# A nanobody on a bacterial lipoyl-binding domain

The surface covered by the nanobody was made of short strands and adjoining loops, where methionines, a tryptophan and a lysine lay among several glutamates. It belonged to the target, a bacterial lipoyl-binding domain-containing protein.

Target sequence: MQEIRAELSGSVWKVLVSVGDSVERDQEIMILESMKMEIPVVAPAAGTIGSIEVAEGVAVETGDLLAKVAVP

Starting nanobody: EVQLLESGGGLVQPGGSLRLSCAASGRSLSRASMAWFRQAPGKERELVSEIDFKGDTDYADSVKGRFTISRDNSKNTLYLQMNSLKPEDTAVYYCNAGEYGSGVFYDYWGQGTLVTVSS

Predicted complex (target, then binder):
């Protein structure tokens, strides 16, 4: 599984996928809110969402685990 | 490349109004934070107002109730409506936008537009 971690501190504004969803490389899977900006979180590779570790409205810090992607 | 171009500055009497525009080109800034700053002669540049990607606004205390920031993402343009202008509002006004992507923070500035409030 590839881990997807927060690059910035902020909060989770939107979660765009569910566990079991197929995703493409660079597909937006979540949106963080930080510094008044909309910051997309993207899948690093094509695969299947294995876990979602955060919920909308949750505060996150740099390095926090957001999701895992199973890469074939 | 993102470019910001301010317009709408000029000379106005105290109590008057002006509307500043900042046209962005090169890329949509709908995800960006945007702001107006100003710099009066001999003073440091100061934040006037800012607006987040959701449209939520903040204002410096000195302009609250008189200035209104807004954005029109379909025109890629930021506005500042300035009412009840005072001589203390005399400054060069700068448009600012901030973005983040792929581990990099981008900070864009316009060239400024001069506002003079004088009787």
């Amino acid at each position: 599984m590839q881990e997807i971690r927060a690059e910035l501190s902020g909060s989770v504004w939107k979660v765009l996928v569910s566990v079991g969803d197929s995703v493409e490389r660079d597909q937006e899977i979540m949106i963080l809110e930080s510094m008044k900006m909309e910051i997309p979180v993207v899948a690093p590779a094509a695969g299947t969402i294995g876990s979602i570790e955060v919920a909308e409205g949750v505060a996150v810090e740099t390095g926090d685990l957001l999701a895992k992607v199973a890469v074939p | 490349e993102v470019q910001l171009l301010e317009s709408g500055g000029g000379l106005v009497q105290p109590g008057g109004s002006l509307r500043l525009s900042c046209a962005a080109s090169g890329r949509s800034l709908s995800r960006a934070s945007m702001a107006w700053f100003r710099q009066a002669p001999g003073k440091e540049r100061e934040l006037v107002s800012e607006i987040d990607f959701k449209g939520d606004t903040d204002y410096a205390d000195s302009v609250k109730g008189r200035f209104t920031i807004s954005r029109d993402n379909s025109k890629n343009t930021l506005y500042l409506q300035m009412n009840s202008l005072k001589p203390e509002d005399t400054a060069v006004y700068y448009c600012n936008a901030g973005e983040y992507g792929s581990g990099v923070f981008y900070d864009y500035w316009g060239q400024g537009t001069l506002v003079t409030v004088s009787s």

Every structure and binding outcome described here was computed, and none was measured. Residues are numbered sequentially along each chain, without an antibody numbering scheme.

In the starting model, the binder's CDR1 loop placed R31 against the target's E28, E38 and P40. CDR2 faced the target's W13, E33 and K36, while CDR3 reached its E7, L8, M37 and I39. Each mutant was made from the best design so far, the incumbent, and compared with it.

## The acidic patch and the methionines

The first mutant carried R31→F in CDR1, and predicted binding was far weaker. The arginine had formed salt bridges with the target's E28 and E38, shared a backbone hydrogen bond with E38 and rested against P40. The mutant could not be placed reliably on the target, perhaps because an uncharged ring had little to offer this acidic patch.

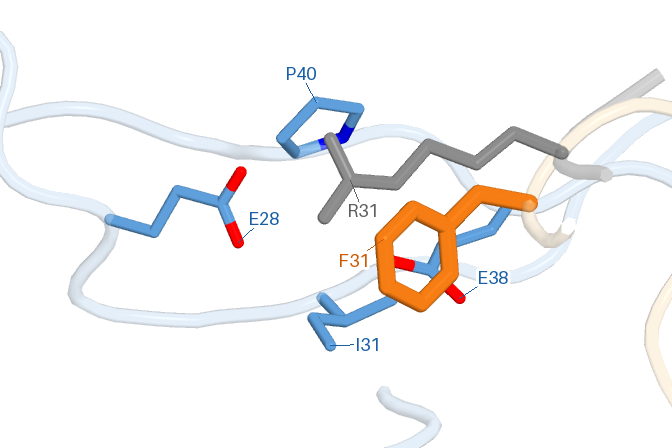
R31→F beside target E28, I31, E38 and P40, with the old side chain in gray, the new one in orange and target residues in blue. These views use one predicted model apiece and draw its polar contacts as dashes; the discussion ignores those that don't recur across predictions.

A32→V in CDR1, together with E99→L and F105→R in CDR3, gave a large predicted loss. F105 had leaned on the target's M37, whereas A32 and E99 had only grazed the surface. No dependable complex emerged. A charge beside methionine was a plausible problem, but the swaps could not be judged separately.

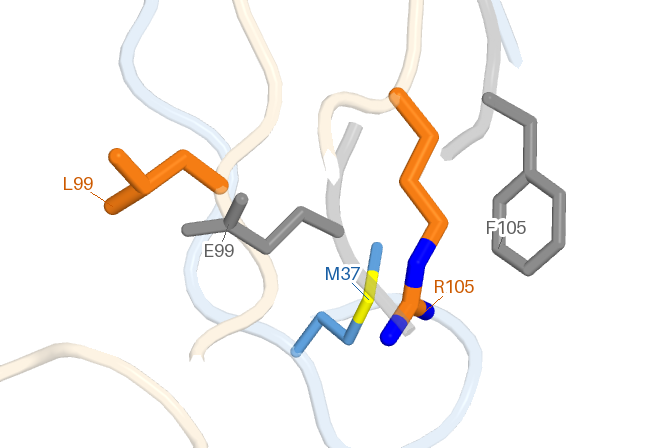
F105→R and E99→L near target M37.

The single swap F105→I came out ahead in the prediction and became the incumbent. Where the phenylalanine had touched the target's M37, the isoleucine settled against M35 in the adjoining loop. The contact remained hydrophobic, so the gain may have reflected a better fit of the smaller, branched side chain.

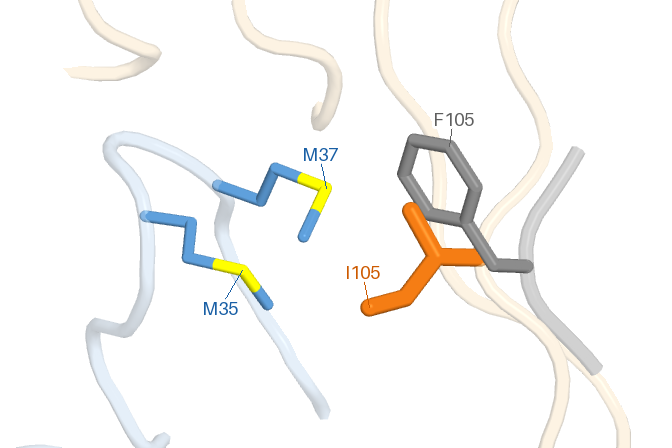
F105→I with target M35 and M37.

## Around the target's K36 and M37

In CDR2, D52→P was computed to be strongly unfavorable. The aspartate had lain against the target's K36, close to the like charge of its E33. Proline removed that charge, but the mutant had no trustworthy placement. Since proline restricts the backbone and lacks an amide hydrogen, it may have distorted the loop carrying the binder's F53 and K54.

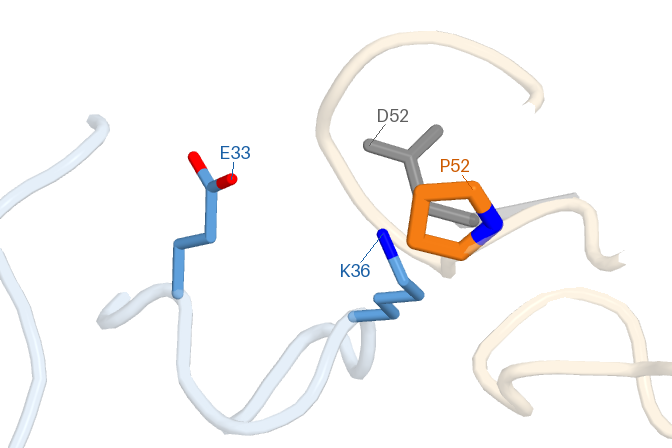
D52→P near target E33 and K36, with the mutant laid onto the earlier design's pose.

A mutant combining S33→R, K54→N and Y100→F, one swap in each CDR, came out behind in the prediction. Binder position 33 still touched the target's K36. N54 stayed on the target's W13 but lost the salt bridge to E33, and F100 gave up the hydrogen bond to E7 and the contact with M37. The binder's D52 no longer sat near target E33, but any relief was apparently outweighed.

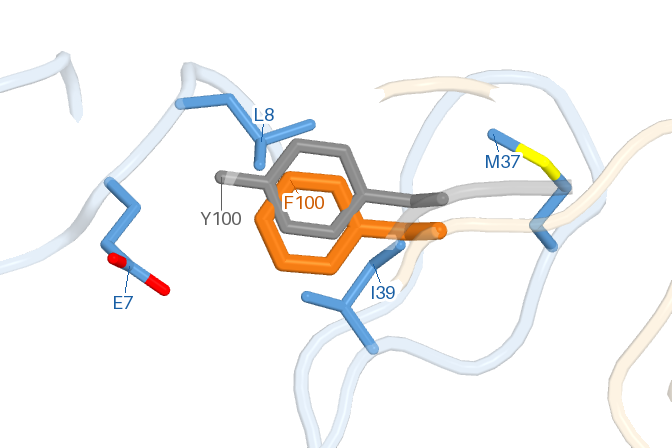
Y100→F among target E7, L8, M37 and I39.

With S33→A in CDR1 and G98→L and S102→G in CDR3, predicted binding was stronger, and all three passed into the incumbent. G98 had scarcely reached the target's M37, whereas leucine packed against it. A33 kept the contact with target K36, the binder's F53 lost its packing there, and position 102 had no lasting contact. The added hydrophobic contact was a likely contributor, although it was not tested alone.

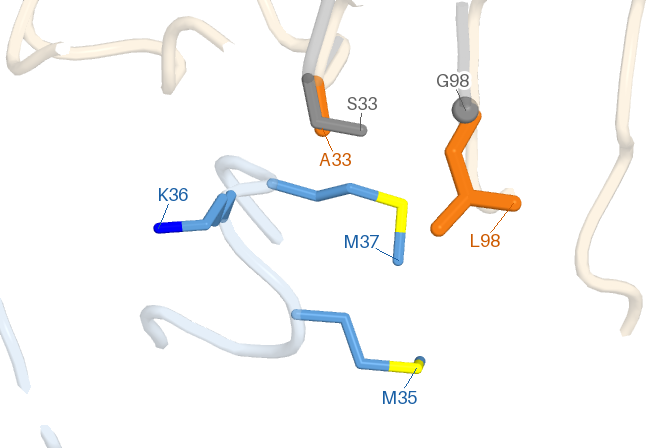
S33→A and G98→L beside target M35, K36 and M37.

The swaps A33→S, L98→V and V104→G were expected to hurt badly. S33 and V98 still met the target's K36 and M37, respectively, and position 104 had no steady partner. Target K36 regained packing with the binder's F53 but lost a salt bridge to its D58. Shorter reach at 98 or a more flexible CDR3 may have mattered, though the contacts did not readily explain so large a loss.

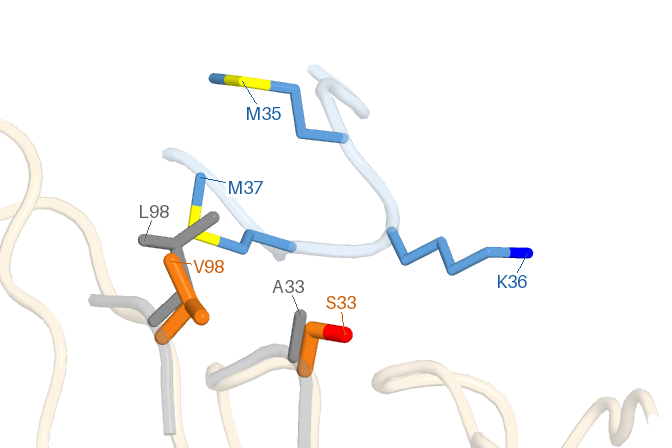
A33→S and L98→V beside target M35, K36 and M37.

M34→L in CDR1, with E99→T and V104→T in CDR3, produced a predicted gain, and this mutant became the incumbent. Positions 34 and 104 made no persistent contact before or after, and T99 brushed the target's M37 as lightly as E99 had. The contacts left this result unexplained.

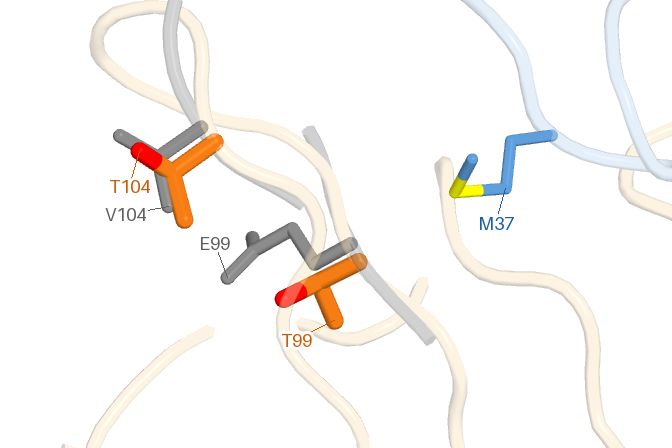
E99→T and V104→T shown with target M37.

## The target's E7–L8 loop and W13 face

Y100→N in CDR3 weakened predicted binding. The tyrosine had hydrogen-bonded to the target's E7 and lain across L8, M37 and I39. Asparagine kept only M37 and I39, although the binder's I105 now reached L8. A small polar amide was probably a poor substitute for a ring on this hydrophobic patch.

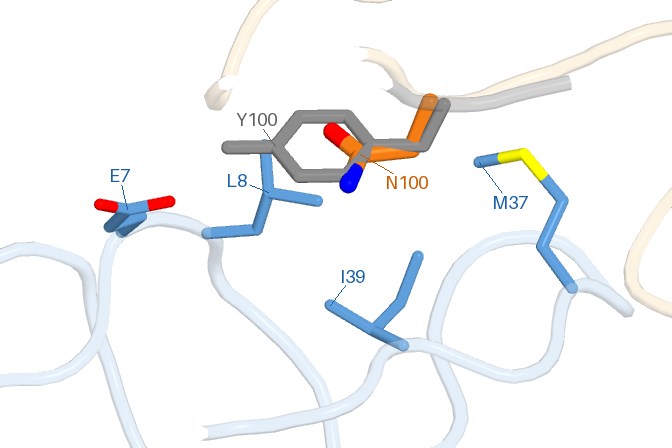
Y100→N among target E7, L8, M37 and I39.

The combination of E50→D and K54→Y in CDR2 with Y100→K fell far behind in the prediction. New salt bridges joined D50 to the target's K36 and K100 to its E7. The binder's L98 also reached target M35, and its D52 was no longer near target E33. However, Y54 kept W13 without the salt bridge to E33, and position 100 lost its ring and its contact with M37. Charge pairs must pay for displacing water, which may be why the new ones did not compensate.

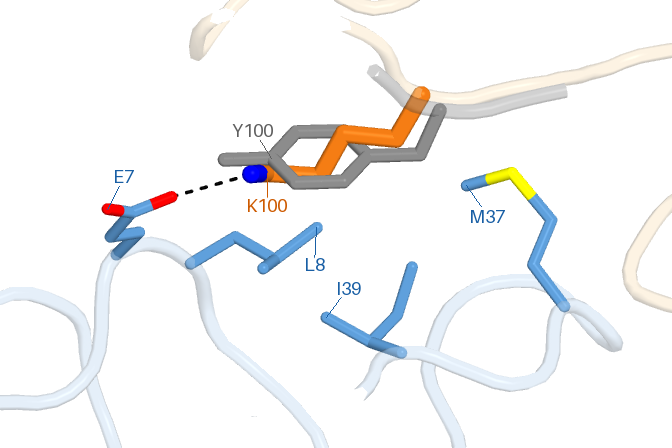
Y100→K among target E7, L8, M37 and I39.

Together, F53→R, L98→N and I105→R were computed to be highly unfavorable. F53 had nestled among the target's W13, E33, M37 and E38, while L98 and I105 had covered M37 and M35. With all three made polar or charged, no credible binding arrangement was found, consistent with a need for hydrophobic cover in this region.

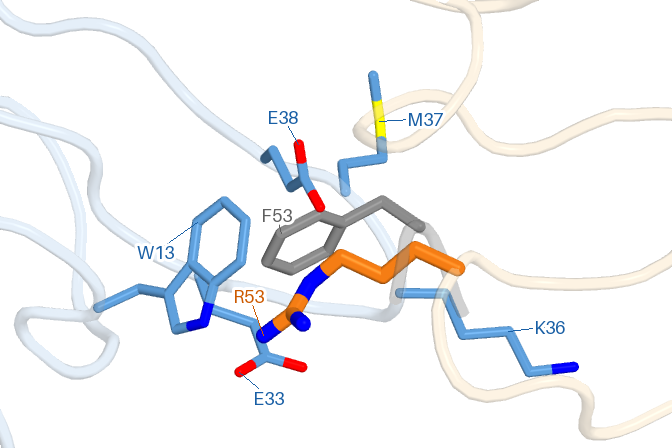
F53→R amid target W13, E33, K36, M37 and E38.

On its own, the CDR1 swap A33→F brought a predicted loss. The ring touched the target's K36, as alanine had. That lysine regained packing with the binder's F53 but lost it with E50, suggesting that the extra bulk disturbed the arrangement around it.

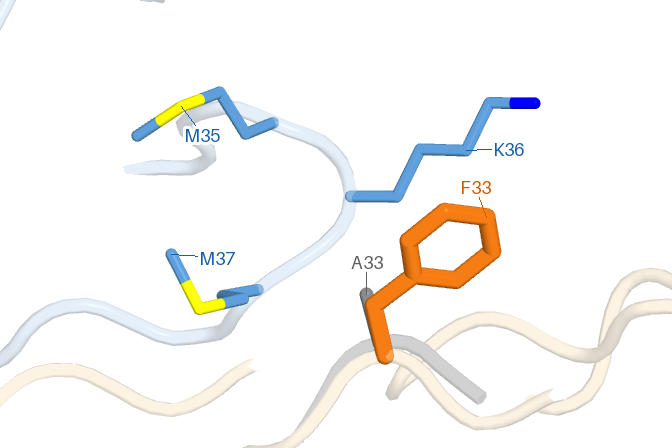
A33→F beside target M35, K36 and M37.

After F53→N in CDR2, predicted binding was much weaker. Asparagine preserved the backbone hydrogen bond to the target's K36, still touched M37 and E38, and added a hydrogen bond to E38. It no longer reached the target's W13 or E33. The broad packing of the aromatic ring therefore seemed to be worth more than the new polar contact.

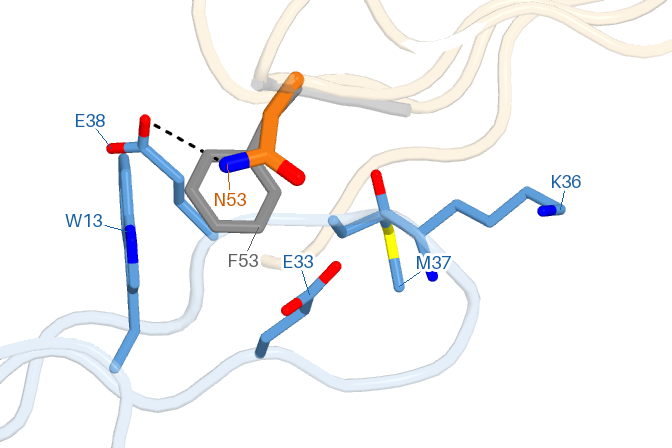
F53→N amid target W13, E33, K36, M37 and E38.

## Along the target strand from M37 to P40

A mutant with A32→V, A33→S and L98→V showed a large predicted loss. In the incumbent, A33 and L98 had rested on the target's K36 and M37, with A32 just skimming both. The mutant's position on the target was too uncertain to describe. Both mutants containing A32→V ended this way, hinting at limited room there, but that swap was never isolated.

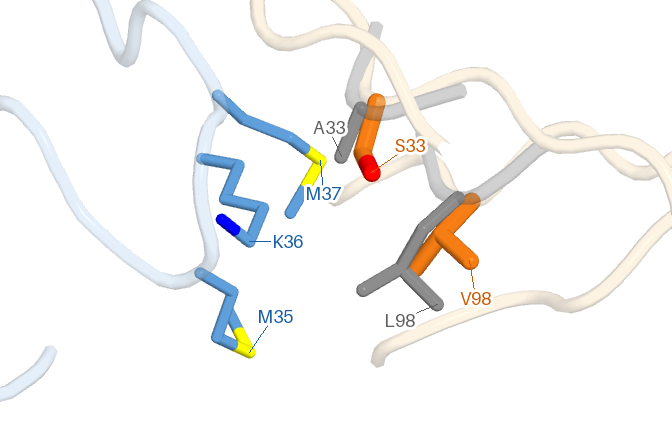
A33→S and L98→V with target M35, K36 and M37.

R31→S, A33→M and K54→L were jointly expected to hurt a great deal. Serine kept the backbone hydrogen bond to the target's E38 and added another hydrogen bond to it, but lost the salt bridges to E28 and E38 and the contact with P40. M33 still met target K36, which regained packing with F53. L54 retained target W13 without the salt bridge to E33. Losing both positive charges probably counted for more than the accompanying separation of the binder's D52 from target E33.

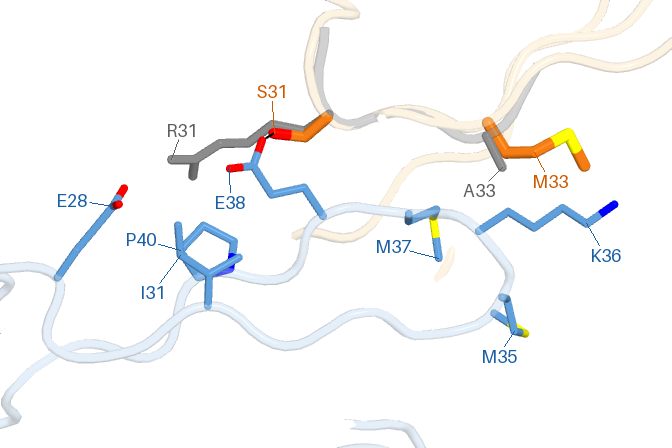
R31→S and A33→M with target residues including E28, K36, E38 and P40.

The lone swap R31→T came out behind in the prediction. Threonine held on to the target's E38 through packing and the backbone hydrogen bond, but the salt bridges and the contact with P40 disappeared. Arginine's charge and reach thus appeared to add something that backbone pairing could not supply.

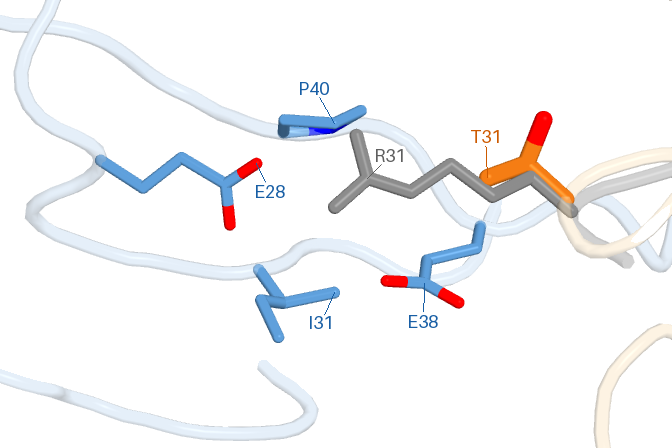
R31→T beside target E28, I31, E38 and P40.

For R31→K, D52→E and F53→L together, predicted binding was far weaker. The original residues had spanned the target from E28 and E38 to K36 and W13, and the mutant yielded no reliable complex. Each swap preserved charge or hydrophobic character, so side-chain length and shape presumably mattered at one or more of these positions.

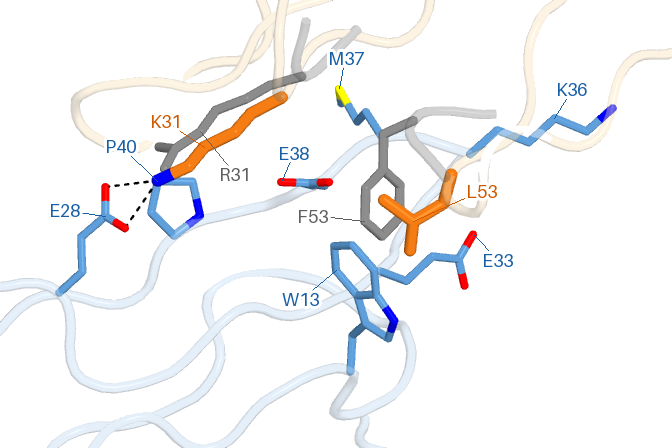
F53→L and R31→K with target residues including W13, E28, M37 and E38.

Made alone in CDR3, Y100→F left predicted binding about the same, and the incumbent was kept. Phenylalanine lost the hydrogen bond to the target's E7 but still touched that residue, along with L8, M37 and I39. Set beside Y100→N, this suggested that the ring mattered more than its hydroxyl. It also pointed to S33→R, K54→N or the combination as the source of the predicted loss in the earlier mutant containing Y100→F.

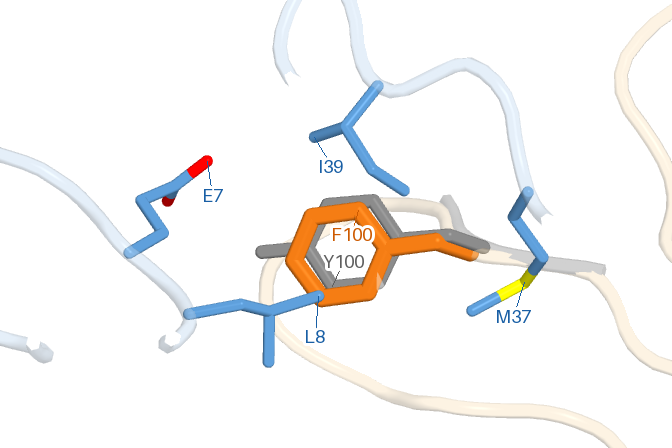
Y100→F against target E7, L8, M37 and I39.

## The interface as a whole

The best design overall carried S33→A, M34→L, G98→L, E99→T, S102→G, V104→T and F105→I. Its predicted binding was far stronger than that of the starting nanobody, and its interface was modelled with confidence.

Final nanobody: EVQLLESGGGLVQPGGSLRLSCAASGRSLSRAALAWFRQAPGKERELVSEIDFKGDTDYADSVKGRFTISRDNSKNTLYLQMNSLKPEDTAVYYCNALTYGGGTIYDYWGQGTLVTVSS

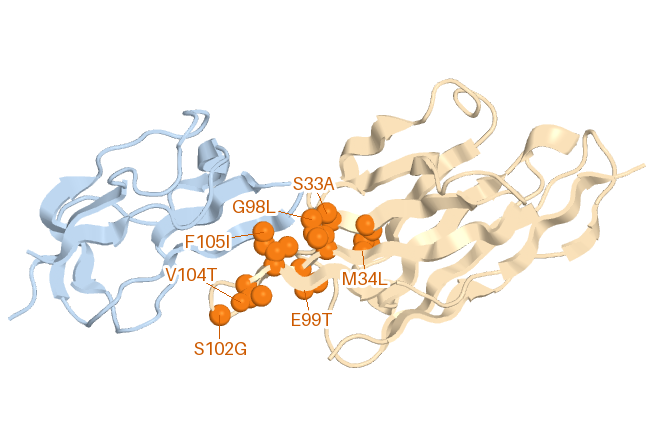
The whole final complex, with the target in pale blue, the binder in pale orange and the side chains that differ from the start as orange spheres.

The predictions favored a binder that covered the target's hydrophobic residues and met its glutamates with positive charge. Binder position 31 was best served by arginine, reaching target E28 and E38, and position 53 by an aromatic ring against W13 and M37. Position 100 accepted either tyrosine or phenylalanine over the target's L8, M37 and I39, while isoleucine at 105 suited M35. On the less direct evidence of combined swaps, the predictions also favored leucine at 98 against target M37, lysine at 54 opposite target E33, and a small alanine at binder position 33 beside K36.

They disfavored a bulky ring at binder position 33, proline at 52, uncharged residues at 31 and small polar replacements for the rings at 53 and 100. Added hydrogen bonds or salt bridges brought no predicted gain in mutants that gave up one of those rings.